Engineer: The target is a DUF1311 domain-containing protein: MKGLWAVLLLIVPMPAVAQEWDCTDFAALPQQGINACLAEEYARVDAELNAVYQSVLADAQGAMPDLIRTAQRAWIPFRDAACEAEAEFMRGAPAEAALRLSCLIRLTETRTDELGYLDHGE

The starting nanobody, with both chains numbered sequentially, is: QVQLVESGGGLVQAGGSLRLSCAASGFTSIIVDRGWYRQAPGKEREFVAAINIIIDSAYYADSVKGRFTISRDNAKNTVYLQMNSLKPEDTAVYYCAVSKYVFGMRERDVAYWGQGTQVTVSS

Predicted structure:
């Protein structure tokens, strides 16, 4: 029965189930809850960056749209490499993903604020 | 609404000890680092100590290393600052502070501040 149960777990591949974690009680969460809450937050801040980016592009004139696109394309690989380096402190541990996500959240919120310097409204 | 409530401040003689508490409630965003700043009269506010929840790591200003210890009680959503071997130079208003970021207790990255509690160290 244990081997059959283990096979059933493999057939139901991801227990990355969206449990109802109370993300406002973050400090009390187990590592799975910490990771889940950070993943949700990253999805939210990434969506905000994309919204600001599209708004800035839509308002931009002349050469600015191409310059802004070029800057963003350079920023993405920088973000990924920087967060790989920060996550290395916990390589192989469950907290590795949490460090990577915390870095992604920070850099993404920072990038959103930086794009705000280009938002002159209509 | 976010509330950070400090307690445990007071008057103590040099060489004495105090334990500060910061109870938190009402967070609407993920808070990763929690800690303390202090401001002496006529001086700039300065970092004292913080603890990171993700890797359970504490870090300190050089001026308090070895004398102060930060800890947490997750069930009470509370952070403590144990202050030993107190000096008159430790006299300040102590502020609870929190950040959304790992090692993000630079002043500009602090998300919420407490009201402060006075610590006075007499000689």
């Amino acid at each position: 029965m244990k081997g059959l149960w283990a096979v059933l777990l493999l057939i139901v591949p991801m227990p990355a189930v969206a449990q109802e974690w109370d993300c406002t009680d973050f400090a009390a969460l187990p590592q799975q809850g910490i990771n889940a809450c950070l993943a949700e937050e990253y999805a939210r801040v990434d969506a905000e960056l994309n919204a600001v980016y599209q708004s800035v592009l839509a308002d931009a004139q002349g050469a600015m749209p191409d310059l802004i696109r070029t800057a963003q394309r350079a920023w993405i690989p920088f973000r990924d490499a920087a967060c790989e380096a920060e996550a290395e402190f916990m390589r192989g541990a469950p907290a590795e993903a949490a460090l990577r996500l915390s870095c992604l959240i920070r850099l993404t919120e920072t990038r959103t604020d930086e794009l705000g310097y280009l938002d002159h409204g209509e | 609404q976010v509330q950070l409530v400090e307690s445990g401040g007071g008057l103590v003689q040099a060489g004495g000890s105090l334990r500060l508490s910061c109870a938190a409630s009402g967070f609407t965003s993920i808070i990763v680092d929690r800690g303390w700043y202090r401001q002496a009269p006529g001086k700039e506010r300065e970092f004292v100590a913080a603890i990171n929840i993700i890797i359970d790591s504490a870090y300190y200003a050089d001026s308090v290393k070895g004398r102060f210890t930060i800890s947490r009680d997750n069930a009470k959503n509370t952070v403590y600052l144990q202050m030993n071997s107190l000096k008159p130079e430790d006299t300040a208003v102590y502020y609870c502070a929190v950040s959304k970021y790992v090692f993000g207790m630079r002043e500009r990255d602090v998300a919420y501040w407490g009201q402060g509690t006075q610590v006075t160290v007499s000689s």

Analyst: All structures and binding effects here are computed estimates, untested by experiment.

Engineer: I only have budget for variants that improve binding. Does I54L+K100N+V102H qualify?

Analyst: It doesn't; predicted binding falls sharply. The binder's Ile54 and Val102 originally touch the target's Leu99, while its Lys100 forms a salt bridge with target Glu109. The variant has no reliable placement, so lost charge pairing and poorer hydrophobic fit are only possible causes.

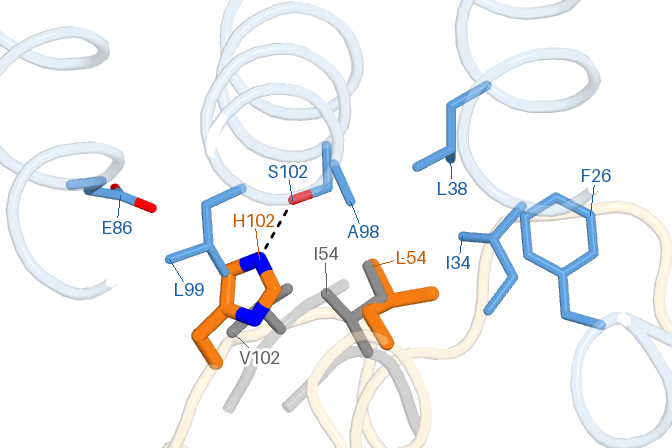
I54L and V102H near target Phe26 and Leu99, with old side chains gray, new ones orange and target residues blue. Only one of the repeated predictions is pictured each time, with dashes for its possible hydrogen bonds; the text goes by what most predictions agree on, which may be fewer bonds.

Engineer: Does F27I+V102Y bind more tightly than the starting design?

Analyst: No, modelled binding is essentially unchanged, so the start remains the current lead. Binder position 27 grazes target Thr24 either way. The new Tyr102 adds contacts with target Ala98 and Ser102, including a backbone hydrogen bond to the latter. However, the pose shifts and binder Ile53 leaves target Phe26 and Ala27, perhaps cancelling the gain.

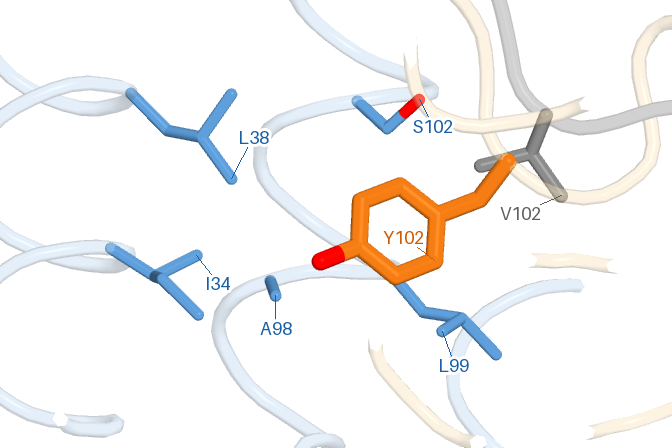
V102Y beside target Ala98, Leu99 and Ser102.

Engineer: Does I30L+R34M+K100E weaken binding?

Analyst: Yes, it is predicted to. The binder sits differently, its residue 30 moving from target Phe26, Cys37, Leu38 and Glu41 to Ala98, Leu99 and Ser102. Binder position 34 makes no steady contact either way. K100E removes the salt bridge to target Glu109, and repulsion between the acids may encourage the move.

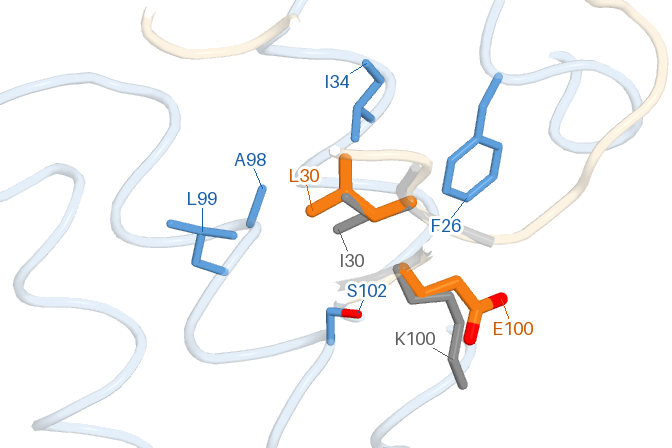
I30L and K100E, with the old binder laid onto the new pose, and target Phe26, Ala98 and Leu99.

Engineer: Is I54S+I55W tolerated without loss of affinity?

Analyst: No, much of the predicted affinity goes, along with any dependable pose. These CDR2 isoleucines cover the target's Phe26, Met90, Ala98 and Leu99. Serine may be too small and polar for that hydrophobic surface, and tryptophan too bulky.

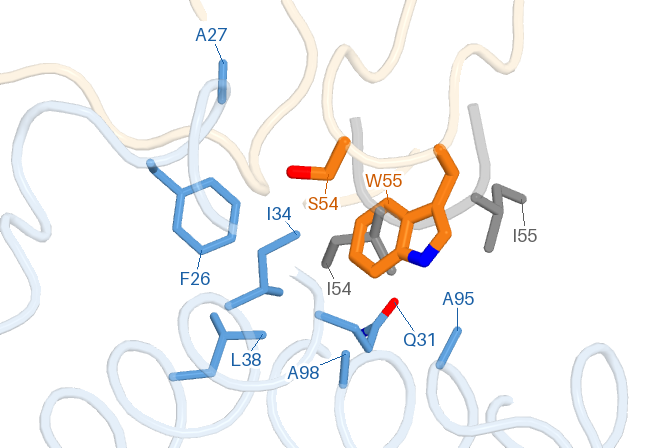
I54S and I55W laid onto the earlier pose, near target Phe26, Ala95 and Ala98.

Engineer: With I55L+Y101L, would the binder hold on more firmly?

Analyst: No, far less firmly in the prediction, which finds no convincing arrangement. Binder Tyr101 lies against target Arg106 and hydrogen-bonds to Glu109, a bond leucine's side chain cannot make. I55L also changes the branching beside target Met90 and Leu99, so either swap could be responsible.

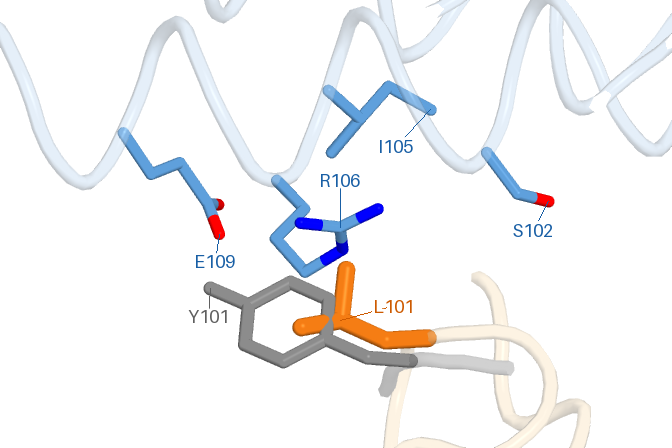
Y101L beside target Arg106 and Glu109.

Engineer: Does I53R+I55Y retain less affinity than the current lead?

Analyst: Yes, far less is expected, and its position is uncertain. Binder Ile53 rests on target Phe26 and Ala27, where arginine's charge may be unwelcome. Tyrosine could also crowd the target's Met90 and Leu99.

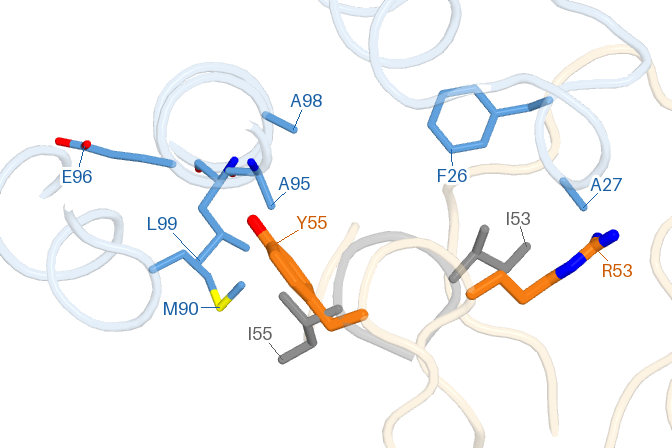
I53R and I55Y laid onto the earlier pose, near target Phe26, Ala27, Met90 and Leu99.

Engineer: Does F27I+N52S+V102Y earn a place in my budget?

Analyst: It does; predicted binding rises, making this the current lead. Binder Tyr102 keeps the contact with target Leu99 and adds a backbone hydrogen bond to Ser102. Binder Ile54 reaches target Ile34, and framework Arg72 bonds to the target's Ala27 backbone. The other two swaps were neutral together, so N52S appears to matter in this combination. Neither residue at 52 steadily touches the target, suggesting an indirect effect on loop shape.

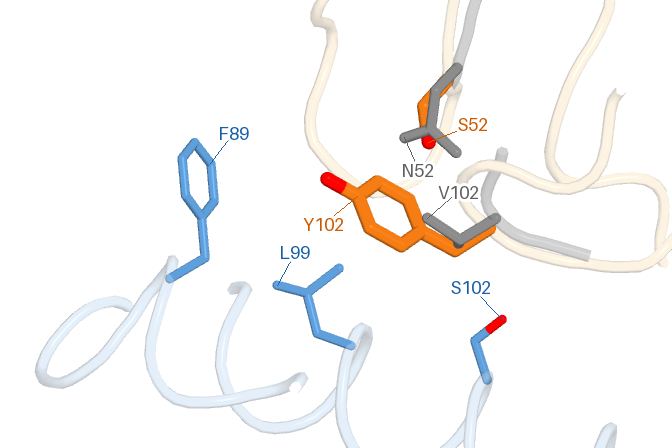
V102Y and N52S, with target Phe89, Leu99 and Ser102.

Engineer: Does Y101S+Y102L bind more tightly than this new lead?

Analyst: No, computed binding is much weaker, with no trustworthy pose. Both CDR3 rings disappear, one from the target's Arg106 and Glu109, the other from its Leu99. Smaller side chains probably cover that helix less well.

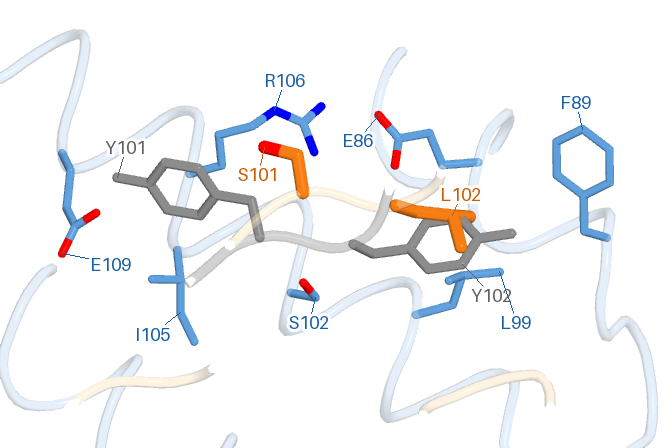
Y101S and Y102L near target Leu99, Ser102, Arg106 and Glu109.

Engineer: Does V32T+I55Y weaken binding?

Analyst: Yes, severely in the model, and no clear pose emerges. Binder Val32 touches target Phe26, and threonine puts a hydroxyl into that nonpolar contact. Tyrosine at binder position 55 may again fit poorly by target Met90 and Leu99.

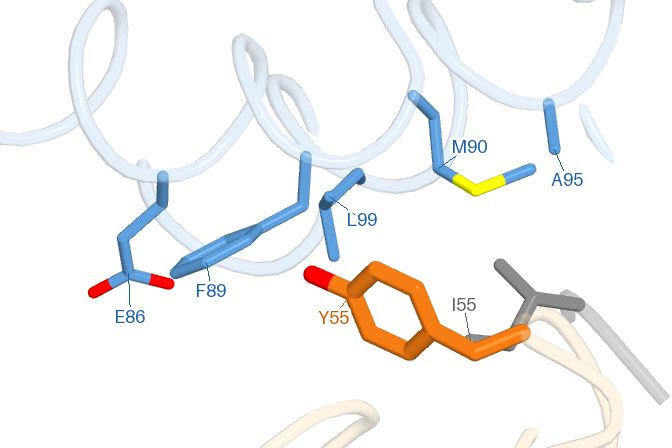
I55Y near target Phe89, Met90 and Leu99.

Engineer: Is S29R+R34M tolerated without losing affinity?

Analyst: Yes, and predicted affinity even improves, so both swaps carry forward. Neither position had a steady contact before. Now binder Arg29 forms a salt bridge with target Glu41 and lies against Arg44 despite their like charges. The binder's Met34, Ile27 and Ile31 gather around target Phe26, although its Ile30 lets go. Either the charge pair or this hydrophobic cluster could explain the gain.

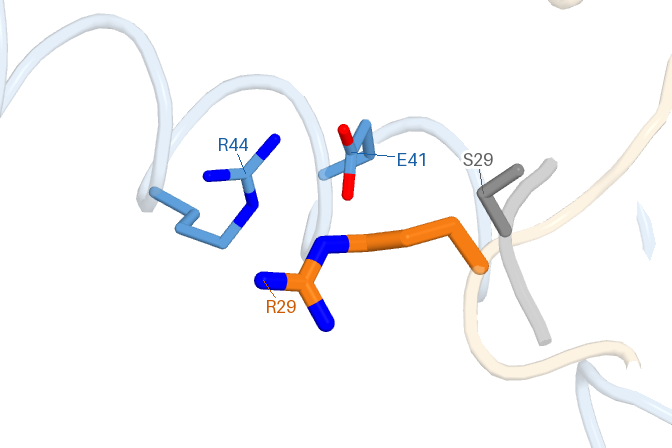
S29R beside target Glu41 and Arg44.

Engineer: Would I27F+I53L+Y102V give a firmer hold?

Analyst: No, a far weaker one is predicted. Binder positions 27 and 53 keep target Phe26 but lose Thr24 and Ile34, respectively. Binder Val102 preserves the contact with target Leu99 and the backbone bond to Ser102. These modest changes don't readily explain so large a drop.

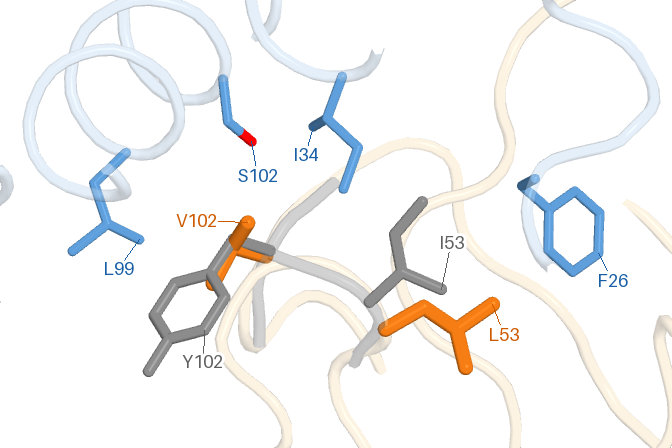
Y102V and I53L, with target Phe26, Ile34, Leu99 and Ser102.

Engineer: Does I27E+Y101T retain less affinity than the current lead?

Analyst: Yes, much less by prediction, and it cannot be placed reliably. Glutamate brings charge where binder Ile27 meets target Thr24 and Phe26. Threonine probably lacks the tyrosine's reach toward target Arg106 and Glu109.

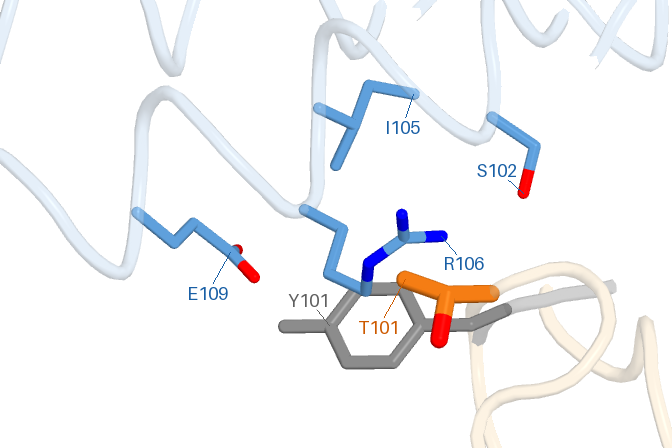
Y101T near target Ile105, Arg106 and Glu109.

Engineer: Does R29E+I53L+Y101F qualify as an improvement?

Analyst: It doesn't; modelled binding drops steeply. Binder residue 29 loses its salt bridge to target Glu41, plausibly through repulsion, and only brushes Cys23 and Thr24. Binder Leu53 loses target Ile34. The new Phe101 still meets target Arg106 but has no hydroxyl for Glu109. All three may contribute.

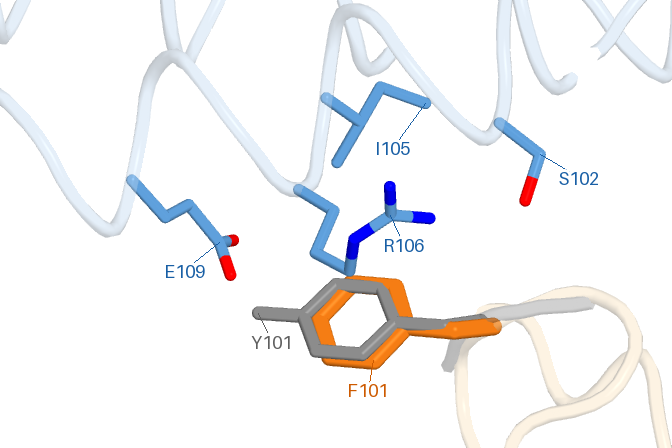
Y101F beside target Arg106 and Glu109.

Engineer: Does I27Q+Y101L+Y102W bind more tightly?

Analyst: No, binding is expected to be far weaker, with the pose unresolved. Glutamine adds polarity near target Phe26, leucine lacks the hydroxyl for target Glu109, and tryptophan may crowd target Leu99. This round cannot separate those effects.

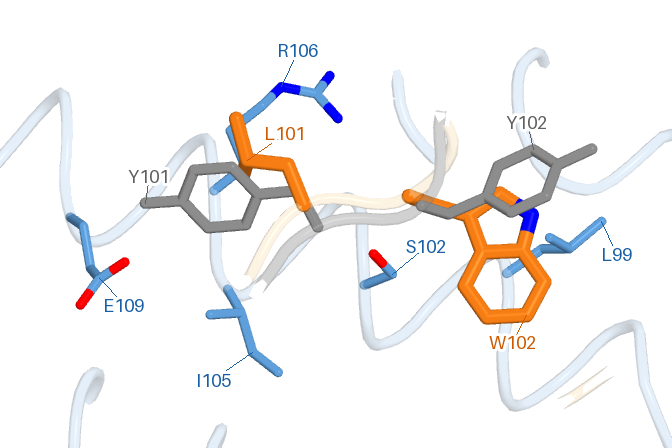
Y102W and Y101L laid onto the earlier pose, near target Leu99, Arg106 and Glu109.

Engineer: Does R29L+I54L weaken binding?

Analyst: Yes, greatly, in a prediction that yields no settled pose. Leucine cannot replace binder Arg29's salt bridge to target Glu41. I54L stays hydrophobic, but its different branching may fit less well among target Leu38, Ala98 and Leu99.

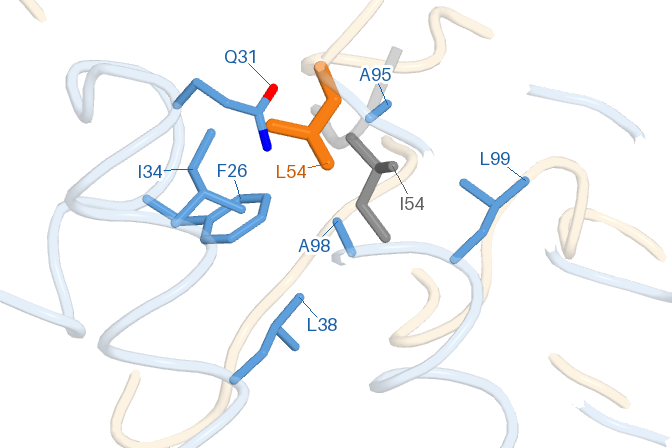
I54L among target Leu38, Ala98 and Leu99.

Engineer: Is K100Y+F103G tolerated without loss of affinity?

Analyst: Yes, computed affinity even improves, and this becomes the current lead. Binder Lys100 pairs with target Glu109 but sits near the positive Arg44; its tyrosine replacement merely skims target Ser102. Binder Arg29 now bridges both Glu41 and Glu109 on the target. Binder position 103 has no steady contact before or after. Reduced repulsion or a more flexible loop might be helping.

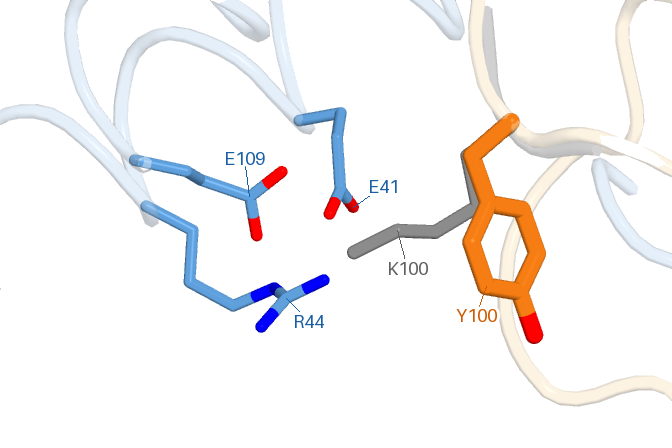
K100Y, with target Glu41, Arg44 and Glu109.

Engineer: With R29K+Y101I, would the grip be firmer?

Analyst: No, it is predicted to be looser. Binder Lys29 keeps the bridge to target Glu41 but not Glu109, perhaps because it lacks arginine's broad charged tip. Binder Ile101 touches target Arg106 without bonding to Glu109, so that acid loses both partners. The backbone bond from binder Tyr102 to target Ser102 also goes.

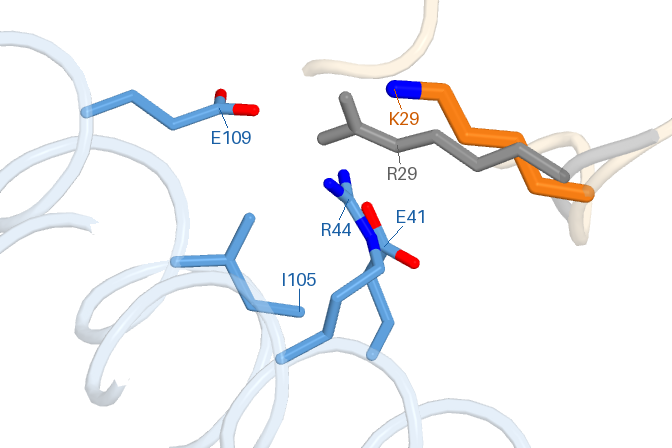
R29K near target Glu41, Arg44 and Glu109.

Engineer: Does I27Y+I30M+I55Y retain less affinity than the current lead?

Analyst: Yes, the model gives it less. Binder Tyr27 gains a hydrogen bond to the target's Thr24 backbone but leaves Phe26. Binder Met30 settles against target Phe26, Cys37 and Leu38, which isoleucine only grazes. Binder Tyr55 trades target Phe89 and Leu99 for Met90. The lost hydrophobic contacts may outweigh the additions.

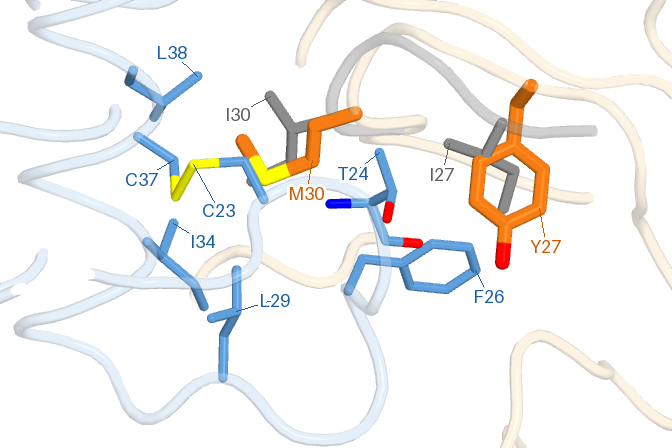
I30M and I27Y near target Thr24, Phe26, Cys37 and Leu38.

Engineer: Which design comes out best overall?

Analyst: The one carrying F27I+S29R+R34M+N52S+K100Y+V102Y+F103G, predicted to bind far better than the start, with a confidently modelled interface: QVQLVESGGGLVQAGGSLRLSCAASGITRIIVDMGWYRQAPGKEREFVAAISIIIDSAYYADSVKGRFTISRDNAKNTVYLQMNSLKPEDTAVYYCAVSYYYGGMRERDVAYWGQGTQVTVSS

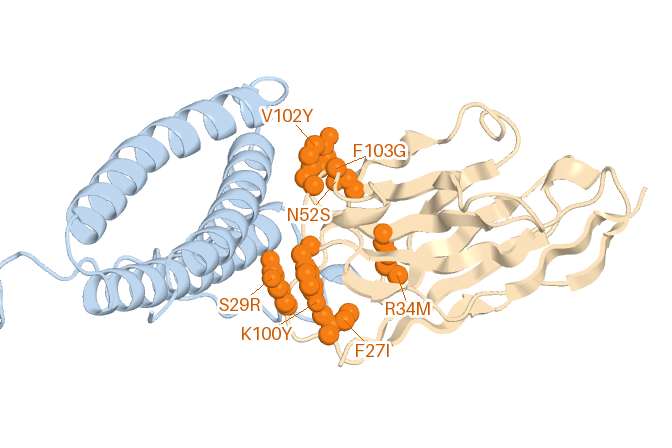
The whole final complex, target pale blue and binder pale orange, with side chains that differ from the start as orange spheres.

Engineer: What does this target want from a binder?

Analyst: The predictions favor aliphatic side chains on its hydrophobic surface. Binder Ile27, Ile31 and Ile53 surround target Phe26, while binder Ile54 and Ile55 cover target Leu99 and its neighbors. Binder Tyr102 extends that coverage at target Phe89. On the charged side, they favor binder Arg29 spanning target Glu41 and Glu109, and binder Tyr101 lying on target Arg106 while bonding to Glu109. The favored background also has Ser52 and a neutral residue at 100.

They argue against polar or charged replacements near target Phe26, bulky rings at binder position 55, and replacing binder Arg29 or Tyr101. Even isoleucine-to-leucine swaps appear only in variants predicted to be weaker. Because the swaps come in groups, these are patterns across rounds, and each residue's share remains uncertain.